The surface covered by the binder ran from the target's N-terminal strand across a helix bearing acidic, basic and aromatic side chains, and took in nearby loops and a lysine-rich helix. The target was an ACT domain-containing protein from Candidatus Azambacteria, and the binder was a 69-residue minibinder that met it with two helices.

Target sequence: MMKEFTIICENEVGVLSRITDTLKEKNINITDITSHVVGDKGIVTLSVADKDDYGALKALRKAGFTPLVEDGVVIKIKDKPGALAAAARKLKEAKIDIKTTHIVIREKNHAFVALTASNPKKMRKILKDYLI

Starting binder sequence: QTLKERLLMSLEGANSDLTNTKAKLEAIEAELEAAGGKYEDALDEVEIAISDVEQTKNAVISALFAVEN

The predicted pose of the binder on its target:
Amino acid sequence: MMKEFTIICENEVGVLSRITDTLKEKNINITDITSHVVGDKGIVTLSVADKDDYGALKALRKAGFTPLVEDGVVIKIKDKPGALAAAARKLKEAKIDIKTTHIVIREKNHAFVALTASNPKKMRKILKDYLI
Amino acid sequence: QTLKERLLMSLEGANSDLTNTKAKLEAIEAELEAAGGKYEDALDEVEIAISDVEQTKNAVISALFAVEN
């Protein structure tokens, strides 16, 4: 019964504290949070109870963040021909339809790609080795 | 009570009802997972239904923002 948000943000001192303080000020409990630094960007993934999904999104947007709201994943792939197609083939073999795809960060030899699909939970299992 | 306030209250109620529906589907999902693959096709359909409810909740939240602003 959890809503997960992914936030692509600038890699600035205190950005994680700003996110957590924003939700704490609204009495919204964060049940899980992870962060990754990718060059001058940060990828923050956090979870709240489903009942707090609107309140959390509203508070985060008011604080200047733009969370990805679709239930999907961010994967890390090599930035070369065929790398995305390999991940997509695994999903096709599992009969999972990809709904949206976009590169959210391109850094050196890797691309970080946001995916949404018909069965996000199964997609996470199939793409476990690509998850960040 | 203004029209804006009534719409926000109704849309928040709709989002809450969808949260309850999602929780019921997640309980069914957990039972199907515990069955160890006996109901794999049903599990796939329930997981898709959970995703469809989540998409509907996202649309309701978008409507909340549209009414608020």
């Amino acid at each position: 019964m959890m809503k997960e948000f992914t936030i692509i943000c600038e890699n600035e001192v205190g950005v994680l504290s700003r996110i957590t303080d924003t939700l704490k000020e609204k009495n919204i409990n964060i049940t899980d949070i992870t962060s990754h630094v990718v060059g001058d960007k940060g990828i923050v993934t956090l979870s709240v109870a489903d009942k707090d999904d609107y309140g959390a999104l509203k508070a985060l947007r008011k604080a200047g963040f733009t969370p990805l709201v679709e239930d999907g994943v961010v994967i890390k792939i090599k930035d070369k021909p065929g790398a995305l197609a390999a991940a997509a083939r695994k999903l096709k073999e599992a009969k999972i339809d990809i709904k949206t795809t976009h590169i959210v960060i391109r850094e050196k030899n890797h691309a970080f790609v946001a995916l949404t699909a018909s069965n996000p939970k199964k997609m996470r299992k199939i793409l476990k080795d690509y998850l960040i | 009570q203004t029209l804006k306030e009534r719409l926000l209250m109704s849309l928040e109620g709709a989002n809450s009802d969808l949260t309850n529906t999602k929780a019921k589907l997640e309980a069914i999902e957990a039972e199907l997972e515990a069955a160890g693959g006996k109901y794999e096709d049903a599990l796939d359909e329930v997981e898709i239904a959970i995703s469809d409810v989540e998409q509907t909740k996202n649309a309701v939240i978008s409507a909340l923002f549209a009414v608020e602003n």

All structures were predictions, and effects on binding were computed from them rather than measured.

## Mutant 1: positions 15 and 47

Histidine in place of Asn15, with glutamine in place of Glu47, improved predicted binding. Both kept their predecessors' hydrogen bonds, His15 on helix 1 to target Asp53 and Gln47 on helix 2 to target Asn119. These contacts did not explain the gain. Both edits entered the running best.

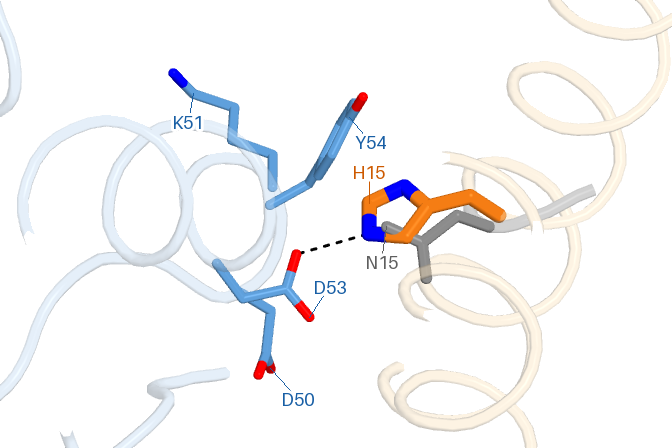
Histidine (orange) in place of Asn15 (gray), with target Asp50, Lys51, Asp53 and Tyr54 (blue). In every panel, a dashed line is a polar contact in that particular model; some don't hold up in repeat predictions, and the text doesn't count them.

## Mutant 2: positions 19 and 54

With glutamine in place of Thr19 and aspartate in place of Glu54, the binder was less likely to bind, by the model. Gln19 touched target Lys51 as well as Asp50. Asp54, on helix 2, lost the salt bridge to target Lys3 while remaining near acidic residues. The shorter acid may have kept the repulsion without reaching its partner.

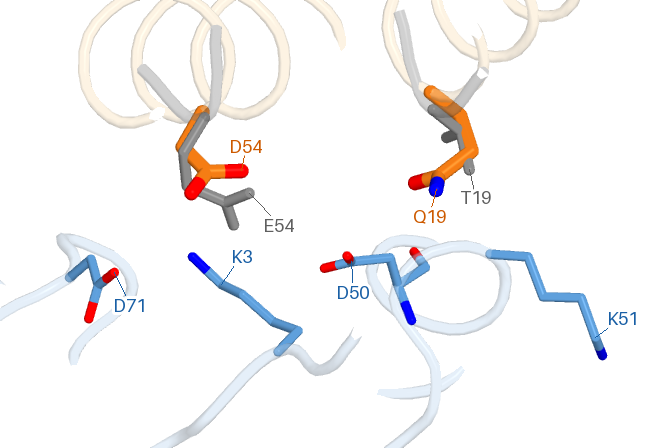
Aspartate in place of Glu54 and glutamine in place of Thr19, with target Lys3, Asp50, Lys51 and Asp71.

## Mutant 3: position 55

Aspartate in place of Gln55 was predicted to be neutral and was not kept. A hydrogen bond from helix 2 to target Lys99 became a salt bridge. Pairing charges requires stripping away some of their water, which may have offset the added attraction.

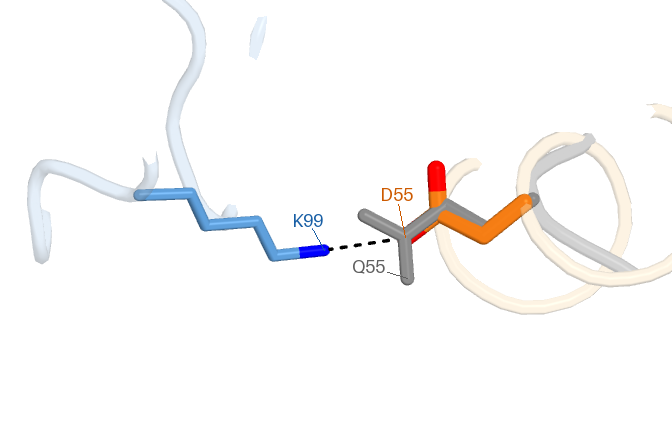
Aspartate in place of Gln55, with target Lys99.

## Mutant 4: positions 58 and 65

Aspartate in place of Asn58 and leucine in place of Phe65 together reduced predicted binding. Asp58 formed a salt bridge with target Lys3 but lay near the like charge of target Asp53. Further along helix 2, Leu65 still rested against target Tyr54, Leu57 and Lys58, and added Arg61. Either repulsion or the loss of the aromatic ring could have been responsible.

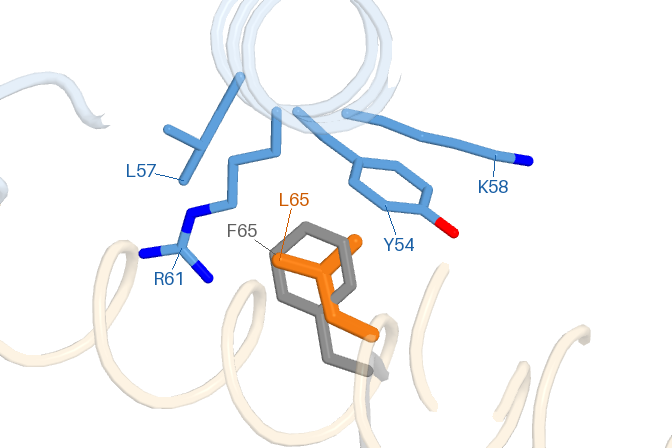
Leucine in place of Phe65, with target Tyr54, Leu57, Lys58 and Arg61.

## Mutant 5: position 22

Leucine in place of Lys22 was predicted to be strongly deleterious. From helix 1, the lysine had made a salt bridge with target Asp50 and a hydrogen bond to the backbone of target Met2. Leucine could do neither and only grazed the aspartate. Because this edit stood alone, it suggested that the charged amino group mattered greatly.

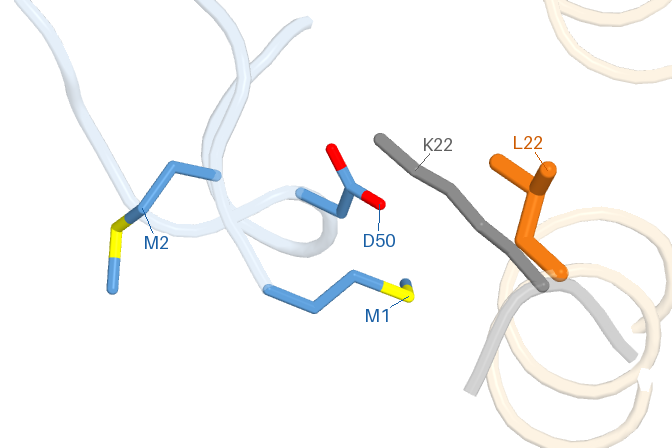
Leucine in place of Lys22, with target Met1, Met2 and Asp50.

## Mutant 6: positions 19 and 62

Valine in place of Thr19 and glutamate in place of Ser62 made the design more likely to bind, by the model. Valine, similar in shape to threonine, preserved the contact with target Asp50. On helix 2, Ser62 had lacked a steady partner, whereas Glu62 formed a salt bridge with target Arg61. That pairing was a plausible cause, though neither edit was tested alone. Both were carried forward.

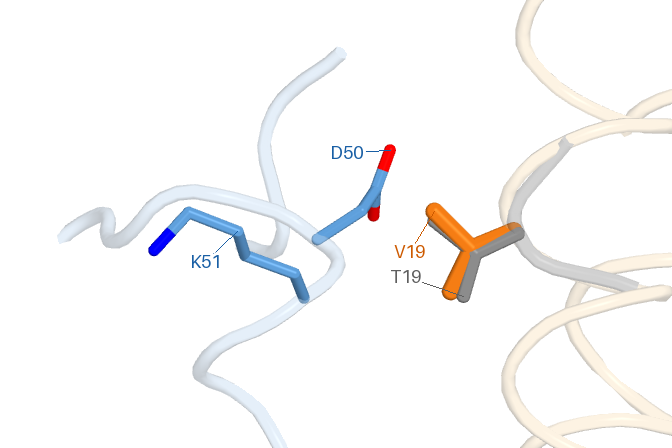
Valine in place of Thr19, with target Asp50 and Lys51.

## Mutant 7: positions 26 and 47

With leucine in place of Glu26 and tyrosine in place of Gln47, predicted binding was reduced. Leu26, on helix 1, escaped the like charge of target Asp50 but gave up a hydrogen bond to the backbone of target Met1. Tyr47 lay against target Asn119 and Lys121, and its hydrogen bond went to target Lys125 instead of Asn119. The new contacts apparently did not repay the loss of the old ones.

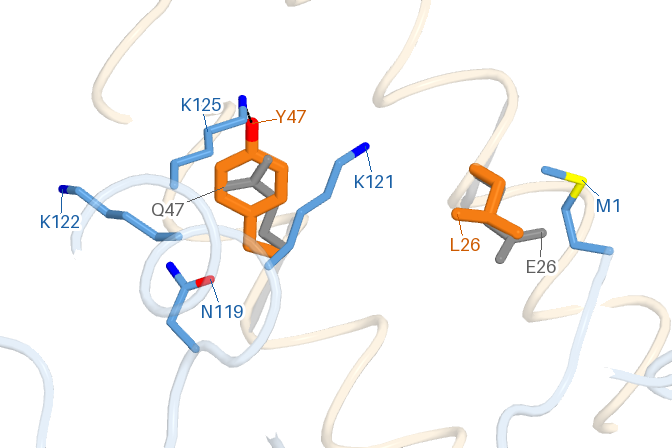
Tyrosine in place of Gln47 and leucine in place of Glu26, with target Met1, Asn119, Lys121 and Lys125.

## Mutant 8: position 65

Tryptophan in place of Phe65 was predicted to be beneficial and joined the running best. Phenylalanine had covered target Tyr54, Leu57, Lys58 and Arg61. Tryptophan lay along target Lys58, Arg61 and Lys62, and its backbone hydrogen-bonded to target Tyr54. Lysine and arginine have long hydrocarbon stems, which probably offered a good bed for the broader ring.

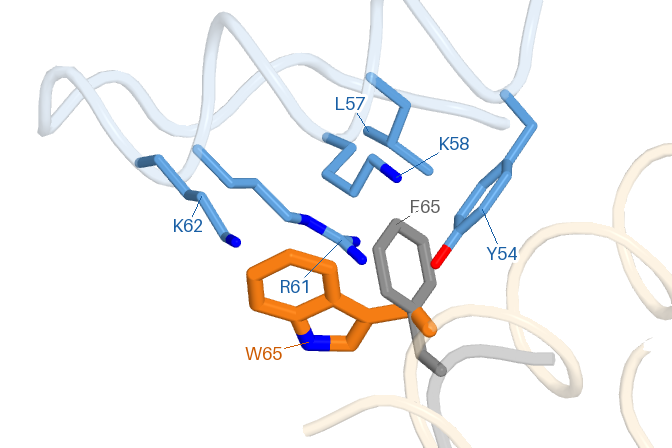
Tryptophan in place of Phe65, with target Tyr54, Leu57, Lys58, Arg61 and Lys62.

## Mutant 9: positions 54 and 65

Arginine in place of Glu54, combined with alanine in place of Trp65, greatly reduced predicted binding. Arg54 exchanged the salt bridge with target Lys3 for one with target Asp71. Ala65 touched only target Tyr54, leaving the basic side chains uncovered. Losing the ring was probably costly, but its effect could not be separated from the charge reversal.

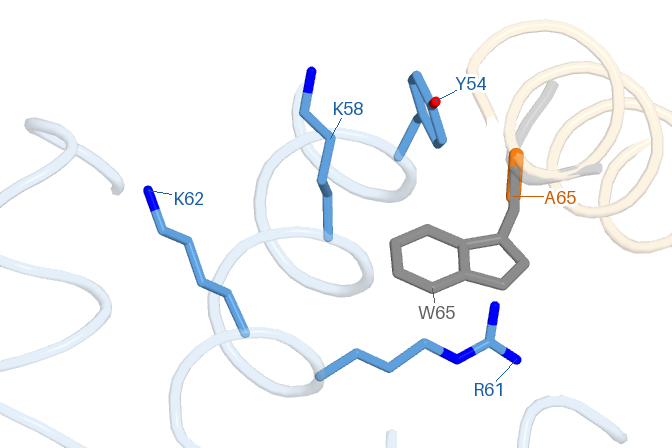
Alanine in place of Trp65, with target Tyr54, Lys58, Arg61 and Lys62.

## Mutant 10: positions 54 and 62

A binder with phenylalanine in place of Glu54 and tyrosine in place of Glu62 was far less likely to bind, by the model. The rings still touched target Lys3 and Arg61, respectively, but the salt bridges were gone, and binder Lys22 lost its hydrogen bond to target Met2. Bulk seemed a poor substitute for charge pairing here.

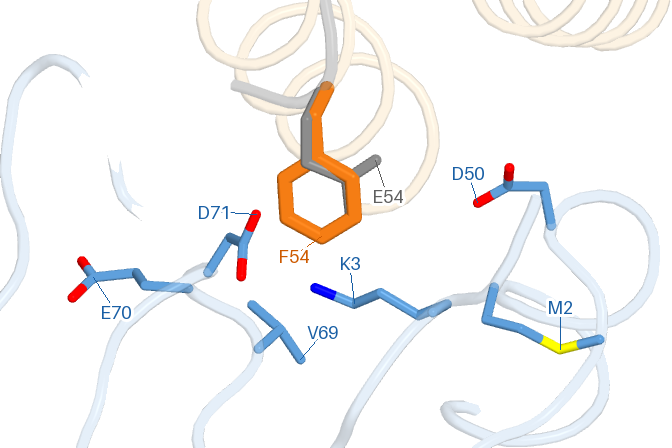
Phenylalanine in place of Glu54, with target residues including Lys3, Asp50 and Asp71.

## Mutant 11: positions 61 and 68

Leucine in place of Ile61 and isoleucine in place of Glu68, both on helix 2, were together predicted to be deleterious. The differently branched Leu61 stayed against target Asp53, Tyr54 and Leu57 but no longer reached Val69. Ile68 made only nonpolar contact with target Tyr54, where glutamate had hydrogen-bonded to it and paired with target Lys58. Either loss could have contributed.

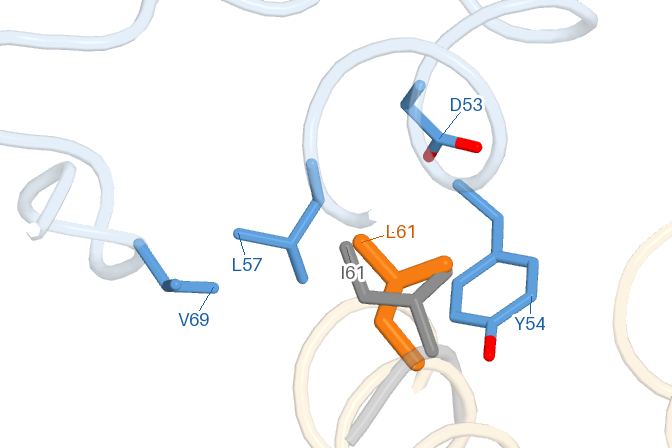
Leucine in place of Ile61, with target Asp53, Tyr54, Leu57 and Val69.

## Mutant 12: positions 15 and 29

Arginine in place of His15 and leucine in place of Glu29 reduced predicted binding. Arg15 gained a salt bridge with target Asp53 and a hydrogen bond to the backbone of target Asp50, but lost histidine's close fit against target Lys51 and Asp53. Leu29, also on helix 1, gave up a salt bridge with target Lys121. The losses apparently outweighed the gains.

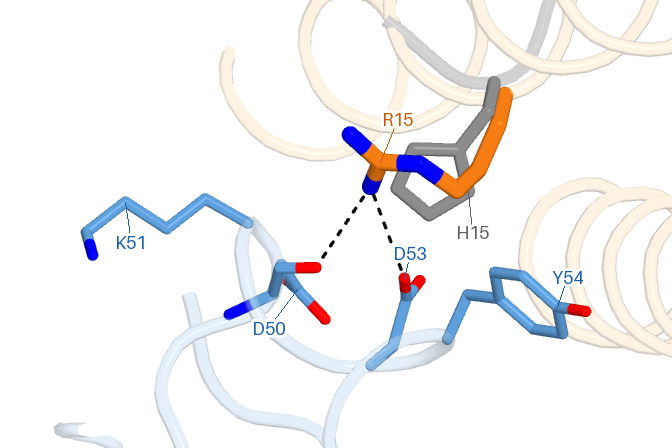
Arginine in place of His15, with target Asp50, Lys51, Asp53 and Tyr54.

## Mutant 13: position 57

Asparagine in place of Lys57 left the design less likely to bind, by the model. The lysine had reached from helix 2 to form salt bridges with target Asp50 and Asp53, whereas asparagine only hydrogen-bonded to the latter. This acidic patch seemed to prefer a long, positive side chain.

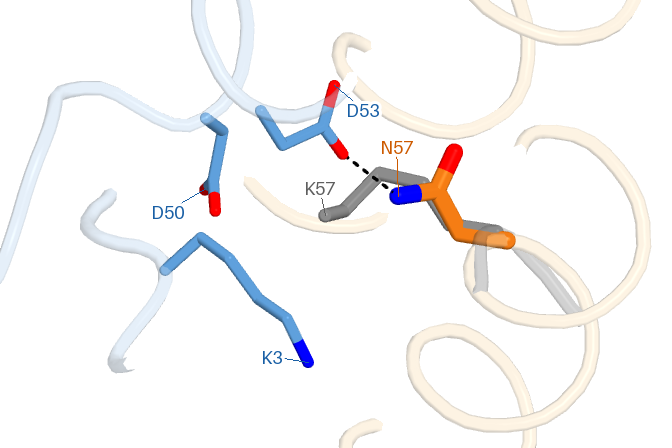
Asparagine in place of Lys57, with target Lys3, Asp50 and Asp53.

## Mutant 14: positions 15 and 68

Glutamine in place of His15, with proline in place of Glu68, was predicted to be strongly deleterious. Gln15 kept the hydrogen bond to target Asp53 but not the ring's snug contacts. Pro68 lost the links to target Tyr54 and Lys58 and, lacking a backbone amide hydrogen, may also have frayed the end of helix 2.

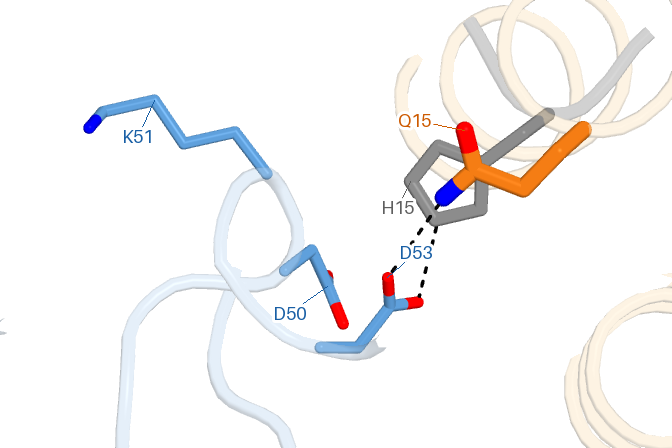
Glutamine in place of His15, with target Asp50, Lys51 and Asp53.

## Mutant 15: positions 22 and 51

With asparagine in place of Lys22 and histidine in place of Ser51, predicted binding was sharply reduced. Asn22 lost the bonds to target Met2 and Asp50. On helix 2, His51 stayed against target Pro120 and hydrogen-bonded to the backbone of target Ala117 instead of Ser118. Mutant 5 made the missing lysine a likely cause, although the bulkier histidine may have added to the cost.

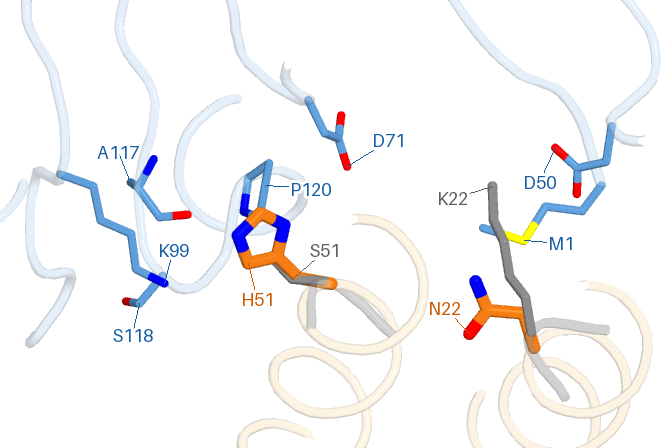
Histidine in place of Ser51 and asparagine in place of Lys22, with target Met1, Asp50, Ala117, Ser118 and Pro120.

## Mutant 16: positions 22 and 54

Asparagine in place of Lys22, now with glutamine in place of Glu54, was predicted to be deleterious. Asn22 again lost the lysine's bonds. Gln54 gave up the salt bridge to target Lys3 but also removed a negative charge near target Asp50 and Asp71. That relief, or the retained binder Ser51, might explain why the drop was smaller than in mutant 15.

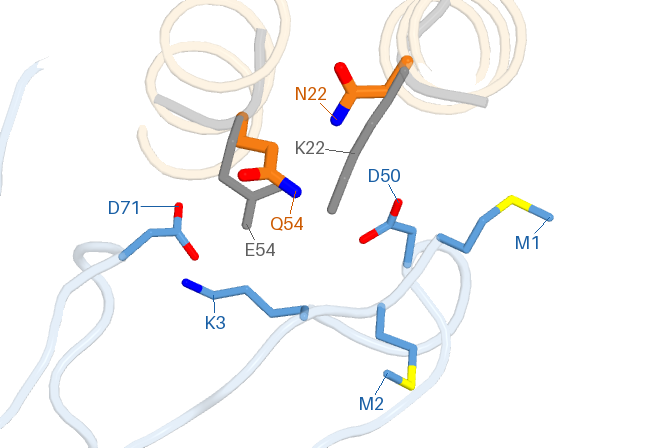
Glutamine in place of Glu54 and asparagine in place of Lys22, with target Met2, Lys3, Asp50 and Asp71.

## Mutant 17: positions 33 and 57

Glutamine in place of Glu33 and asparagine in place of Lys57 reduced predicted binding. Gln33, on helix 1, lost the salt bridge to target Lys121, and Asn57 lost those to target Asp50 and Asp53. Since Asn57 alone had been predicted to be deleterious, the contribution of Gln33 remained uncertain.

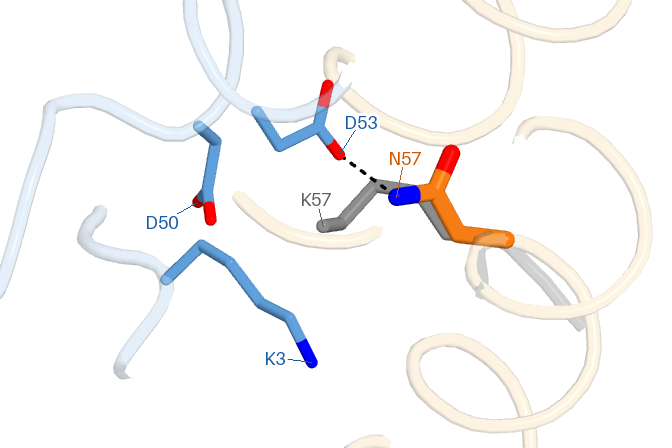
Asparagine in place of Lys57, shown beside target Lys3, Asp50 and Asp53.

## The overall best

Mutant 8 was the best design and was far more likely to bind than the start, by the model. It carried His15, Val19, Gln47, Glu62 and Trp65.

Final binder sequence: QTLKERLLMSLEGAHSDLVNTKAKLEAIEAELEAAGGKYEDALDEVQIAISDVEQTKNAVIEALWAVEN

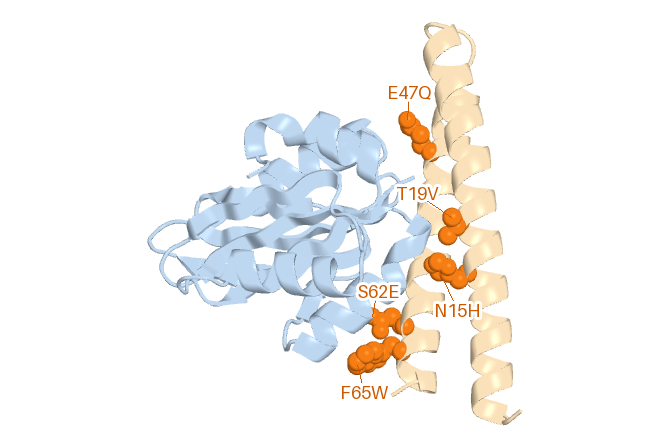
The final complex, with the target pale blue, the binder pale orange and side chains that differ from the start as orange spheres.

The predictions favored a binder that matched the target's charges patch by patch. Single edits gave the clearest evidence: lysines at binder positions 22 and 57 facing the acidic patch of target Asp50 and Asp53, and tryptophan at 65 across the stems of target Lys58, Arg61 and Lys62. Binder position 55 accepted either glutamine or aspartate. Paired edits gave less direct support for binder His15, Ile61 as a nonpolar contact, and glutamates at 29, 54, 62 and 68 opposite target Lys121, Lys3, Arg61 and Lys58, respectively.

The predictions disfavored removing either binder lysine, and also combinations that shrank residue 65, put proline at 68 or exchanged the binder's paired charges for nonpolar bulk.